The target is a heavy-metal-associated domain-containing protein from Arenibacter, possibly just one domain of it.

Target sequence: MWAVAKIQHLKTDADRLKIIRNLNRILDIRVVDVDVLEGKLFFRYKNSFAFEQAKRELYRIGYPMITYTRSGEPNESTDQSYWT

Starting antibody Fv, with heavy (H:) and light (L:) chains each numbered sequentially: VH: QVQLQQSDAELVKPGASVKISCKASGYDFTGDSMHWAKQKPEQGLEWIGYIYPSDGYTKYNEKFKGKATLTADKSSSTAYMQLNSLTSEDSAVYFCKRGAVGHWGQGTTLTVSS VL: DIQMTQSPASLSVSVGETVTITCRASENGYGMVAWYQQKQGKSPQLLVYADSILADGVPSRFSGSGSGTQYSLKINSLQSEDFGSYYCQHFDLQSWTFGGGTRLEIK

Here is the predicted structure of the unmutated complex.
Amino acid sequence: MWAVAKIQHLKTDADRLKIIRNLNRILDIRVVDVDVLEGKLFFRYKNSFAFEQAKRELYRIGYPMITYTRSGEPNESTDQSYWT
Amino acid sequence: QVQLQQSDAELVKPGASVKISCKASGYDFTGDSMHWAKQKPEQGLEWIGYIYPSDGYTKYNEKFKGKATLTADKSSSTAYMQLNSLTSEDSAVYFCKRGAVGHWGQGTTLTVSS
Amino acid sequence: DIQMTQSPASLSVSVGETVTITCRASENGYGMVAWYQQKQGKSPQLLVYADSILADGVPSRFSGSGSGTQYSLKINSLQSEDFGSYYCQHFDLQSWTFGGGTRLEIK
């Protein structure tokens, strides 16, 4: 499963490195990219529990999610009826 | 608005070196990586490597180690790619690119001809 | 390193047809796939990122999909402005790899 999230306070390379270090310690999370210009975080997660861990960790370190899109959200094709 | 302005086309002889520039504007140059890609006529894109201008960290595609050297000048917001020991196989369009999925420069055509 | 095998290498089609371009990753990667369109003489333009998210301003006739090692770009009801070259890209923090490209030509 993947997510793309808009991250508050993501403005510099130092912010990017802090996010990468803290999220990559979560077992079922893998950071794929951090786009500082757009303030976006790209990551994969194994299950909804891992997603919530990432959300809580980002809040804890001062980079809360503002908005996000995930695989299995309403924007995914509705002709594929499966669980993610 | 993000803009990546690359240096003009180059015509050079085999064995020479060339340094292609990519001047960034419209964002914090030190806040993101700068990537470089090669495209030969009628062929696909090849990733060369990237640089983080903030600390000068580079990573290269193994194929381009020794061929390409990436540098950045924070004061001018300009990234550079030097290509060494040029051959006709180096004739291509070279692009700079902000981040993994970001904005592309307009491309710089390199022609290596005797 | 992940390698991306893109097919077909070229395709000759008419306006109004539906086109599917595929990329196969050499192994299950932990990154994401993006798709680009490139017009002759121009820089590549992002169409799809994160496997299936359309970039801003990209028409809804484009769609990306994929899982495991198989990824696809679909173009429904092809328009005259859709002719050009298409590339997939696998990316993560460690590497960026392009597919070989697909040249989409008018029949």

All structures and binding effects here are a model's predictions, not measurements.

Q: L:Y49, in the framework, rests against target F42, and L:F91 lies on target V32 and D33. What does L:Y49V/L:F91M do?

A: Predicted binding is much weaker, and the model cannot place the antibody reliably. Removing two aromatic rings probably leaves the target's sheet poorly covered, though either loss could be responsible.

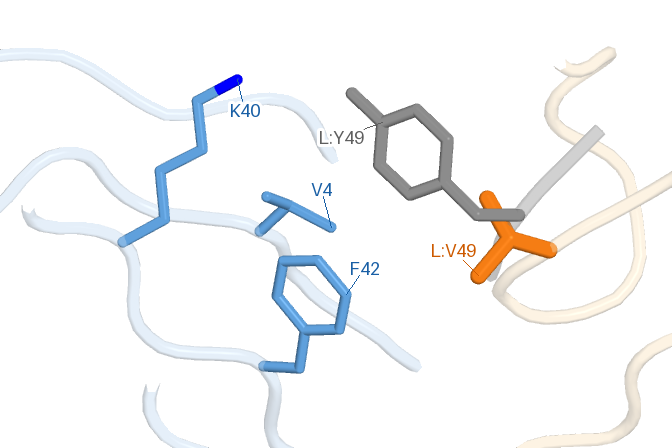
L:Y49V near target V4, K40 and F42, with the old side chain gray, the new one orange and target residues blue. Here and below, any dashes link polar atoms that lie close in one sampled model; the description keeps to bonds found in a majority of the models.

Q: H:T30 grazes target D13. L:L93 contacts target I20, V31 and V32, and its backbone hydrogen-bonds to that of V32. How does H:T30R/L:L93Y fare?

A: This design is far less likely to bind, by the model, and has no dependable pose. Tyrosine may be too bulky for the leucine's niche, but the arginine's effect cannot be separated out.

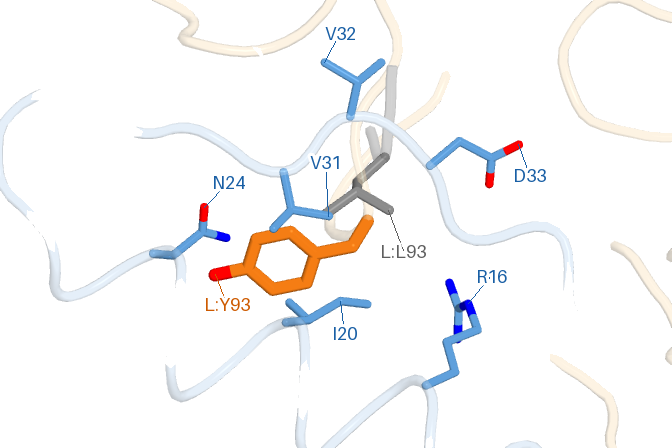
L:L93Y among target R16, I20, N24, V31, V32 and D33.

Q: H:V101 has no consistent target contact, while L:Y49 lies on target F42. What about H:V101F/L:Y49V?

A: Predicted binding drops sharply, with no settled pose. Both designs containing L:Y49V suffer, suggesting that the tyrosine matters, although it is never changed alone.

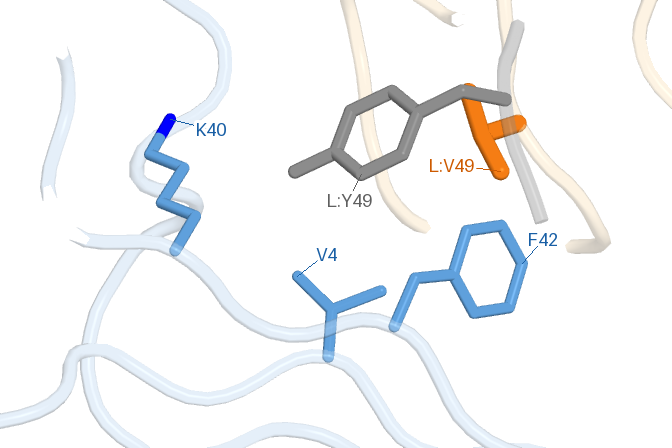
L:Y49V beside target V4, K40 and F42.

Q: H:A100 only brushes target D33, and the backbone of L:G31 hydrogen-bonds to target R44. What follows from H:A100I/L:G31I?

A: Predicted binding is stronger, and this becomes the parent sequence. H:I100 reaches target D33 and F42, while L:I31 gives up the R44 bond and skims W2. Elsewhere, H:V101 meets F42, L:D51 meets W2, and H:Y52 moves its hydrogen bond from R16 to D33. Packing of H:S54 on D13 and L:Y30 on R30 is lost. Better burial of F42 plausibly helps, but neither mutation can be credited alone.

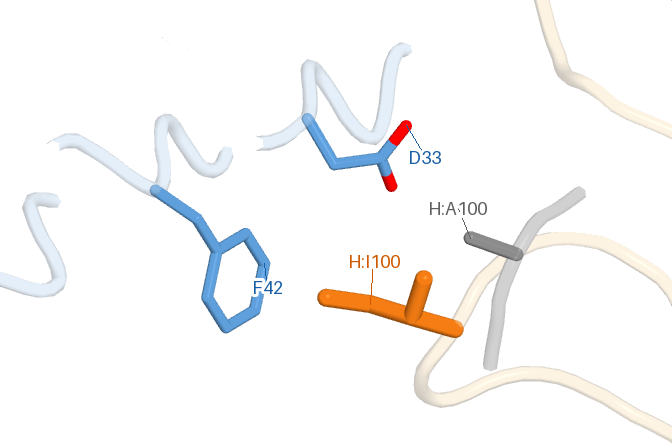
H:A100I with target D33 and F42.

Q: H:D32 hydrogen-bonds to the backbone of target V36 and L37 and sits against V36, close to the like-charged D35. L:D56 is similarly near target E38. Does H:D32E/L:D56F help?

A: No, predicted binding is much weaker and the pose uncertain. Glutamate keeps the charge, but its extra carbon may misplace the hydrogen bonds. The phenylalanine could also contribute.

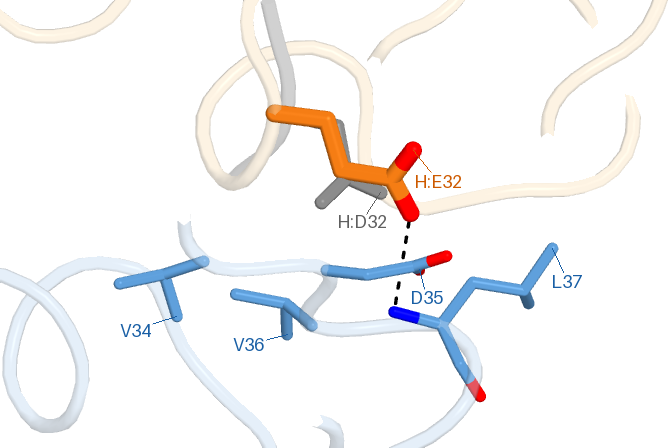
H:D32E beside target V34, D35, V36 and L37.

Q: H:Y27 leans on target L37. What happens with H:Y27S?

A: By the model, the antibody is far less likely to bind, and no clear pose emerges. Serine is presumably too small and polar to shield this loop leucine as the ring does.

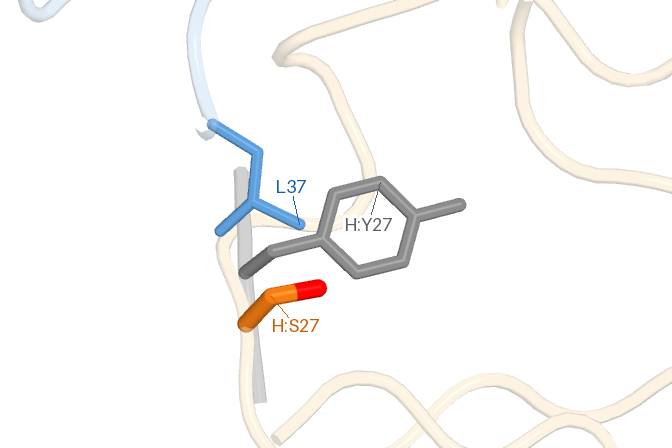
H:Y27S next to target L37.

Q: L:I31 lightly touches target W2, and L:D51 presses against it. What comes of L:I31F/L:D51A?

A: Predicted binding falls steeply, leaving no trustworthy pose. Phenylalanine may crowd the tryptophan, or alanine may give up useful contact with it.

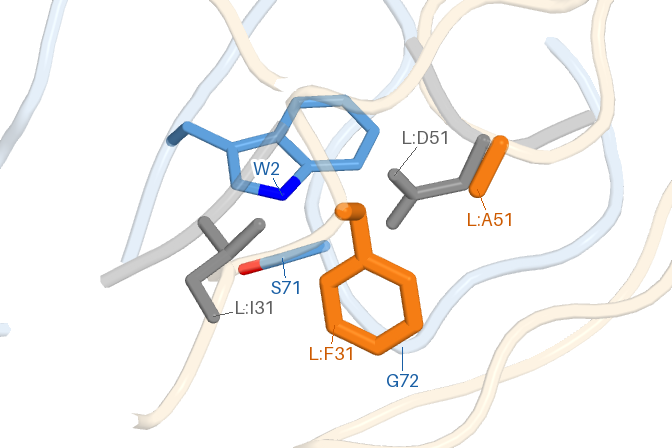
L:I31F/L:D51A laid onto the parent's pose, near target W2, S71 and G72.

Q: H:S54 hydrogen-bonds to target D13 and R16. H:R98 forms a salt bridge with target D35 and lies along L37. How does H:S54D/H:R98F compare?

A: It is much less likely to bind, by the model, which finds no convincing arrangement. Both mutations look chemically costly, since one puts an acid beside D13 and the other removes D35's positive partner.

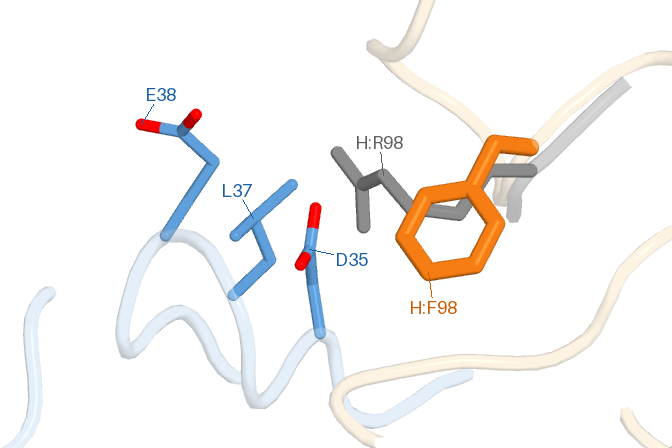
H:R98F near target D35, L37 and E38.

Q: H:D32 holds the target backbone at V36 and L37, while H:Y52 lies against target R16 and hydrogen-bonds to D33. What does H:D32N/H:Y52K bring?

A: Predicted binding is weaker, though a pose survives. H:N32 only grazes target D35, V36 and L37, and H:K52 puts a positive charge near R16. Lost hydrogen bonds and new repulsion seem to outweigh any relief from removing the acid near D35.

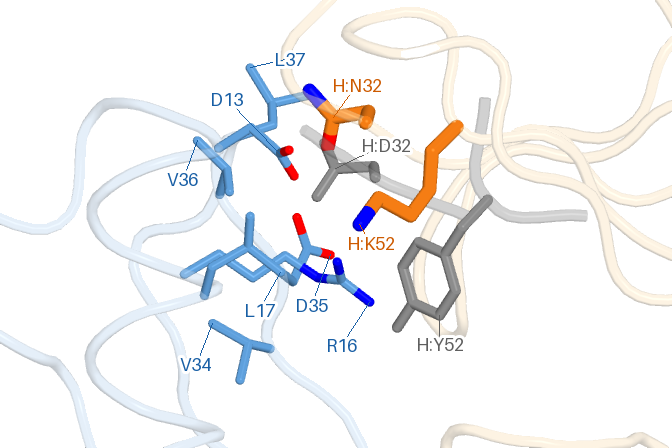
H:D32N/H:Y52K with target D13, R16, L17 and V34 through L37.

Q: L:I53 contacts target T69. Does L:I53V make a difference?

A: Predicted binding is essentially unchanged, so the parent sequence stays. Valine still reaches T69, suggesting that the extra carbon is dispensable. H:S54 loses its hydrogen bond to target D13, at little apparent cost.

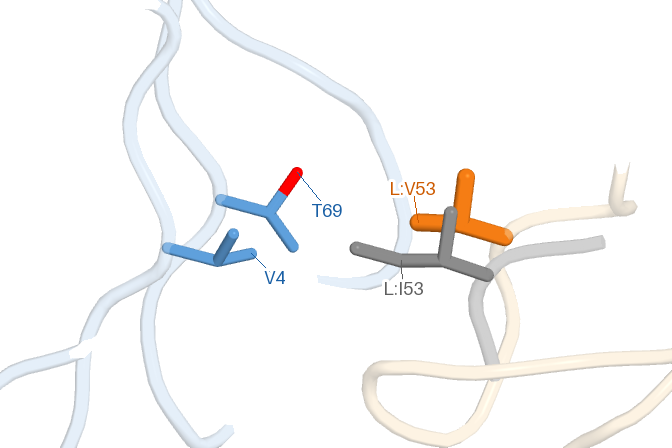
L:I53V beside target V4 and T69.

Q: H:D32 bonds to the target's V36 and L37 backbone while sitting near the acidic D35. What does H:D32Y do?

A: Predicted binding is far weaker, without a reliable pose. Glutamate, asparagine and tyrosine have now all appeared in poorer designs, though only tyrosine is tested alone. The loop probably needs both the short reach and the carboxylate of aspartate.

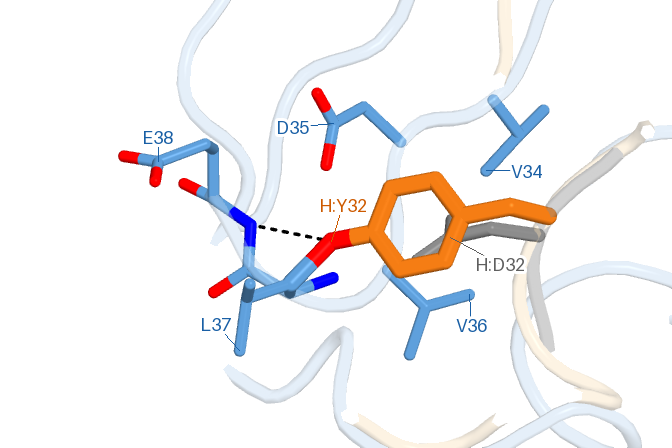
H:D32Y alongside target V34 through E38.

Q: H:R98 pairs with target D35 and contacts L37. Can lysine do the job in H:R98K?

A: The design is far less likely to bind, by the model, and its placement is unresolved. Charge alone seems insufficient. Arginine's broad, flat guanidinium group may bridge to D35 and cover L37 in a way that neither lysine nor phenylalanine can.

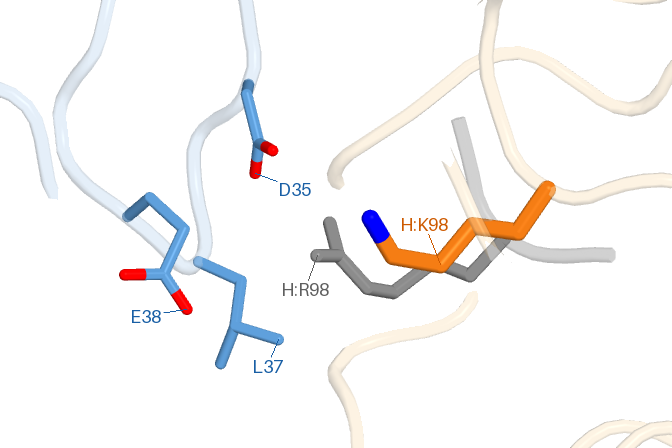
H:R98K with target D35, L37 and E38.

Q: L:A50 sits against target W2, and H:R98 bridges to target D35. What about H:R98K/L:A50M?

A: Again predicted binding is much weaker and the pose indeterminate. H:R98K does this by itself, so we learn only that methionine does not rescue it.

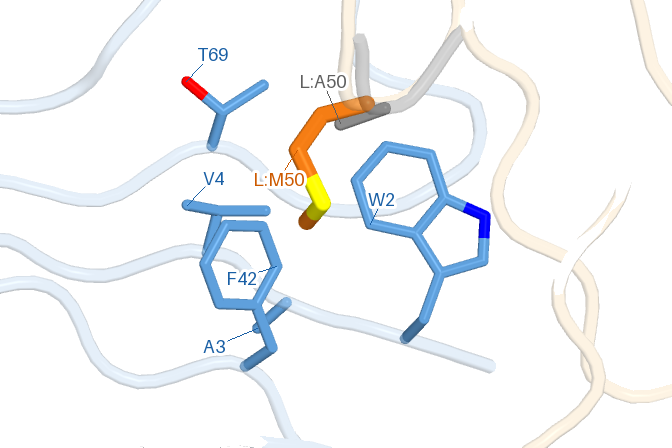
L:A50M laid onto the parent's pose, near target W2, A3, V4, F42 and T69.

Q: H:V101 now touches target F42. What is the effect of H:V101L?

A: Predicted binding strengthens, making this the new parent sequence. Leucine keeps F42 and also reaches target D35 and E38. Its longer side chain probably fills spare room at the sheet's edge. The earlier phenylalanine came with L:Y49V, so it sets no clear size limit.

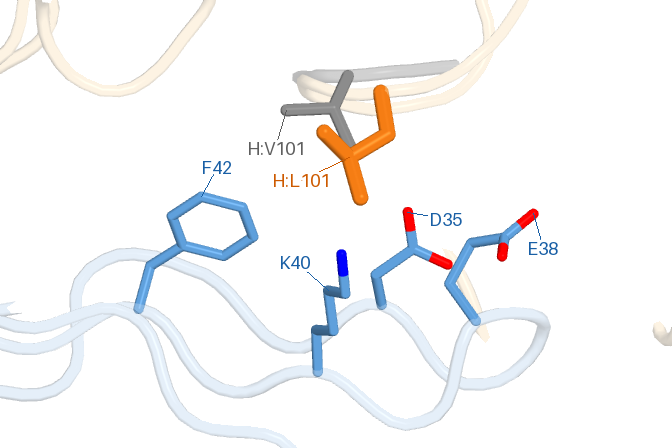
H:V101L among target D35, E38, K40 and F42.

Q: H:Y52 rests on target R16 and hydrogen-bonds to D33. How does H:Y52D turn out?

A: The model finds binding far less likely and offers no credible pose. Aspartate might pair with R16, but it loses the ring and may repel D33. Together with the lysine design, this suggests that an uncharged aromatic best suits a spot between opposite charges.

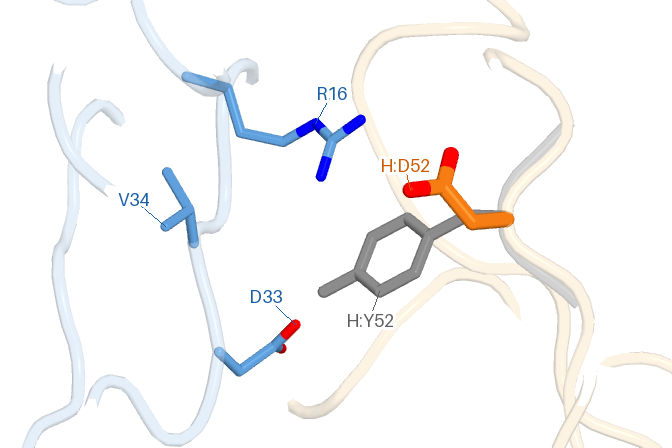
H:Y52D laid onto the parent's pose, near target R16, D33 and V34.

Q: The backbone of L:I31 now hydrogen-bonds to target W2, while L:Q94 makes no lasting target contact. What does L:I31G/L:Q94D give?

A: Predicted binding is much stronger, and both mutations are kept. The restored L:G31 recovers its backbone bond to target R44, L:Y30 returns to R30, and H:Y52 bonds to R16 instead of D33. H:S54 loses its bond to R16, H:I100 leaves D33, and H:D55 approaches the like-charged D13. Glycine may let its loop settle more favorably than a bulky residue does. L:D94 also has no lasting contact, so the contacts cannot explain any part it plays.

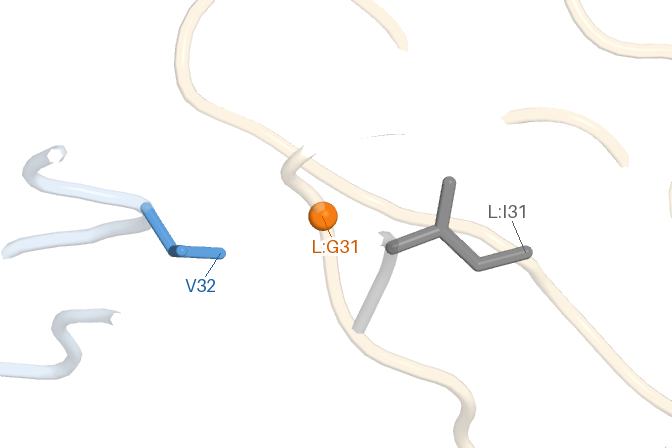
L:I31G near target V32, with the old binder laid onto the new pose.

The best design overall carries H:A100I/H:V101L/L:Q94D. Its predicted binding is much stronger than that of the starting antibody, and its interface is modelled with confidence.

Final sequence: VH: QVQLQQSDAELVKPGASVKISCKASGYDFTGDSMHWAKQKPEQGLEWIGYIYPSDGYTKYNEKFKGKATLTADKSSSTAYMQLNSLTSEDSAVYFCKRGILGHWGQGTTLTVSS VL: DIQMTQSPASLSVSVGETVTITCRASENGYGMVAWYQQKQGKSPQLLVYADSILADGVPSRFSGSGSGTQYSLKINSLQSEDFGSYYCQHFDLDSWTFGGGTRLEIK

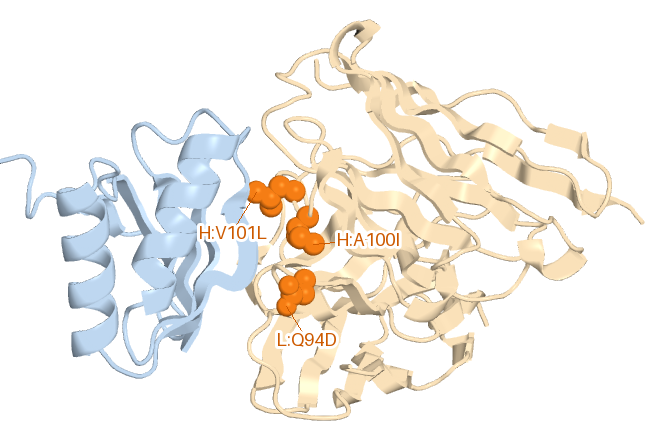
The whole final complex, with the target pale blue, the binder pale orange and side chains that differ from the start as orange spheres.

So what do the predictions favor against this target? The clearest preferences lie around its D35 to L37 stretch: arginine at H:98 for the salt bridge, aspartate at H:32 for the backbone bonds, and tyrosine at H:27 over L37. Leucine at H:101 extends the packing from F42 to D35 and E38, and tyrosine at H:52 suits R16.

Across the target's sheet, the favored design supplies hydrophobic cover, with L:Y49 and L:F91 on F42, L:M32 on W2 and F42, and L:L93 on I20, V31 and V32. It keeps glycine at L:31 and aspartate at L:51, both engaging R44. These light-chain choices are less certain, because they are tested only in pairs or, for L:M32, not at all. L:53 tolerates isoleucine or valine.

The predictions argue against stripping aromatic rings from the interface, putting a charge at H:52, and assuming that a residue of the same charge can replace one whose shape fits.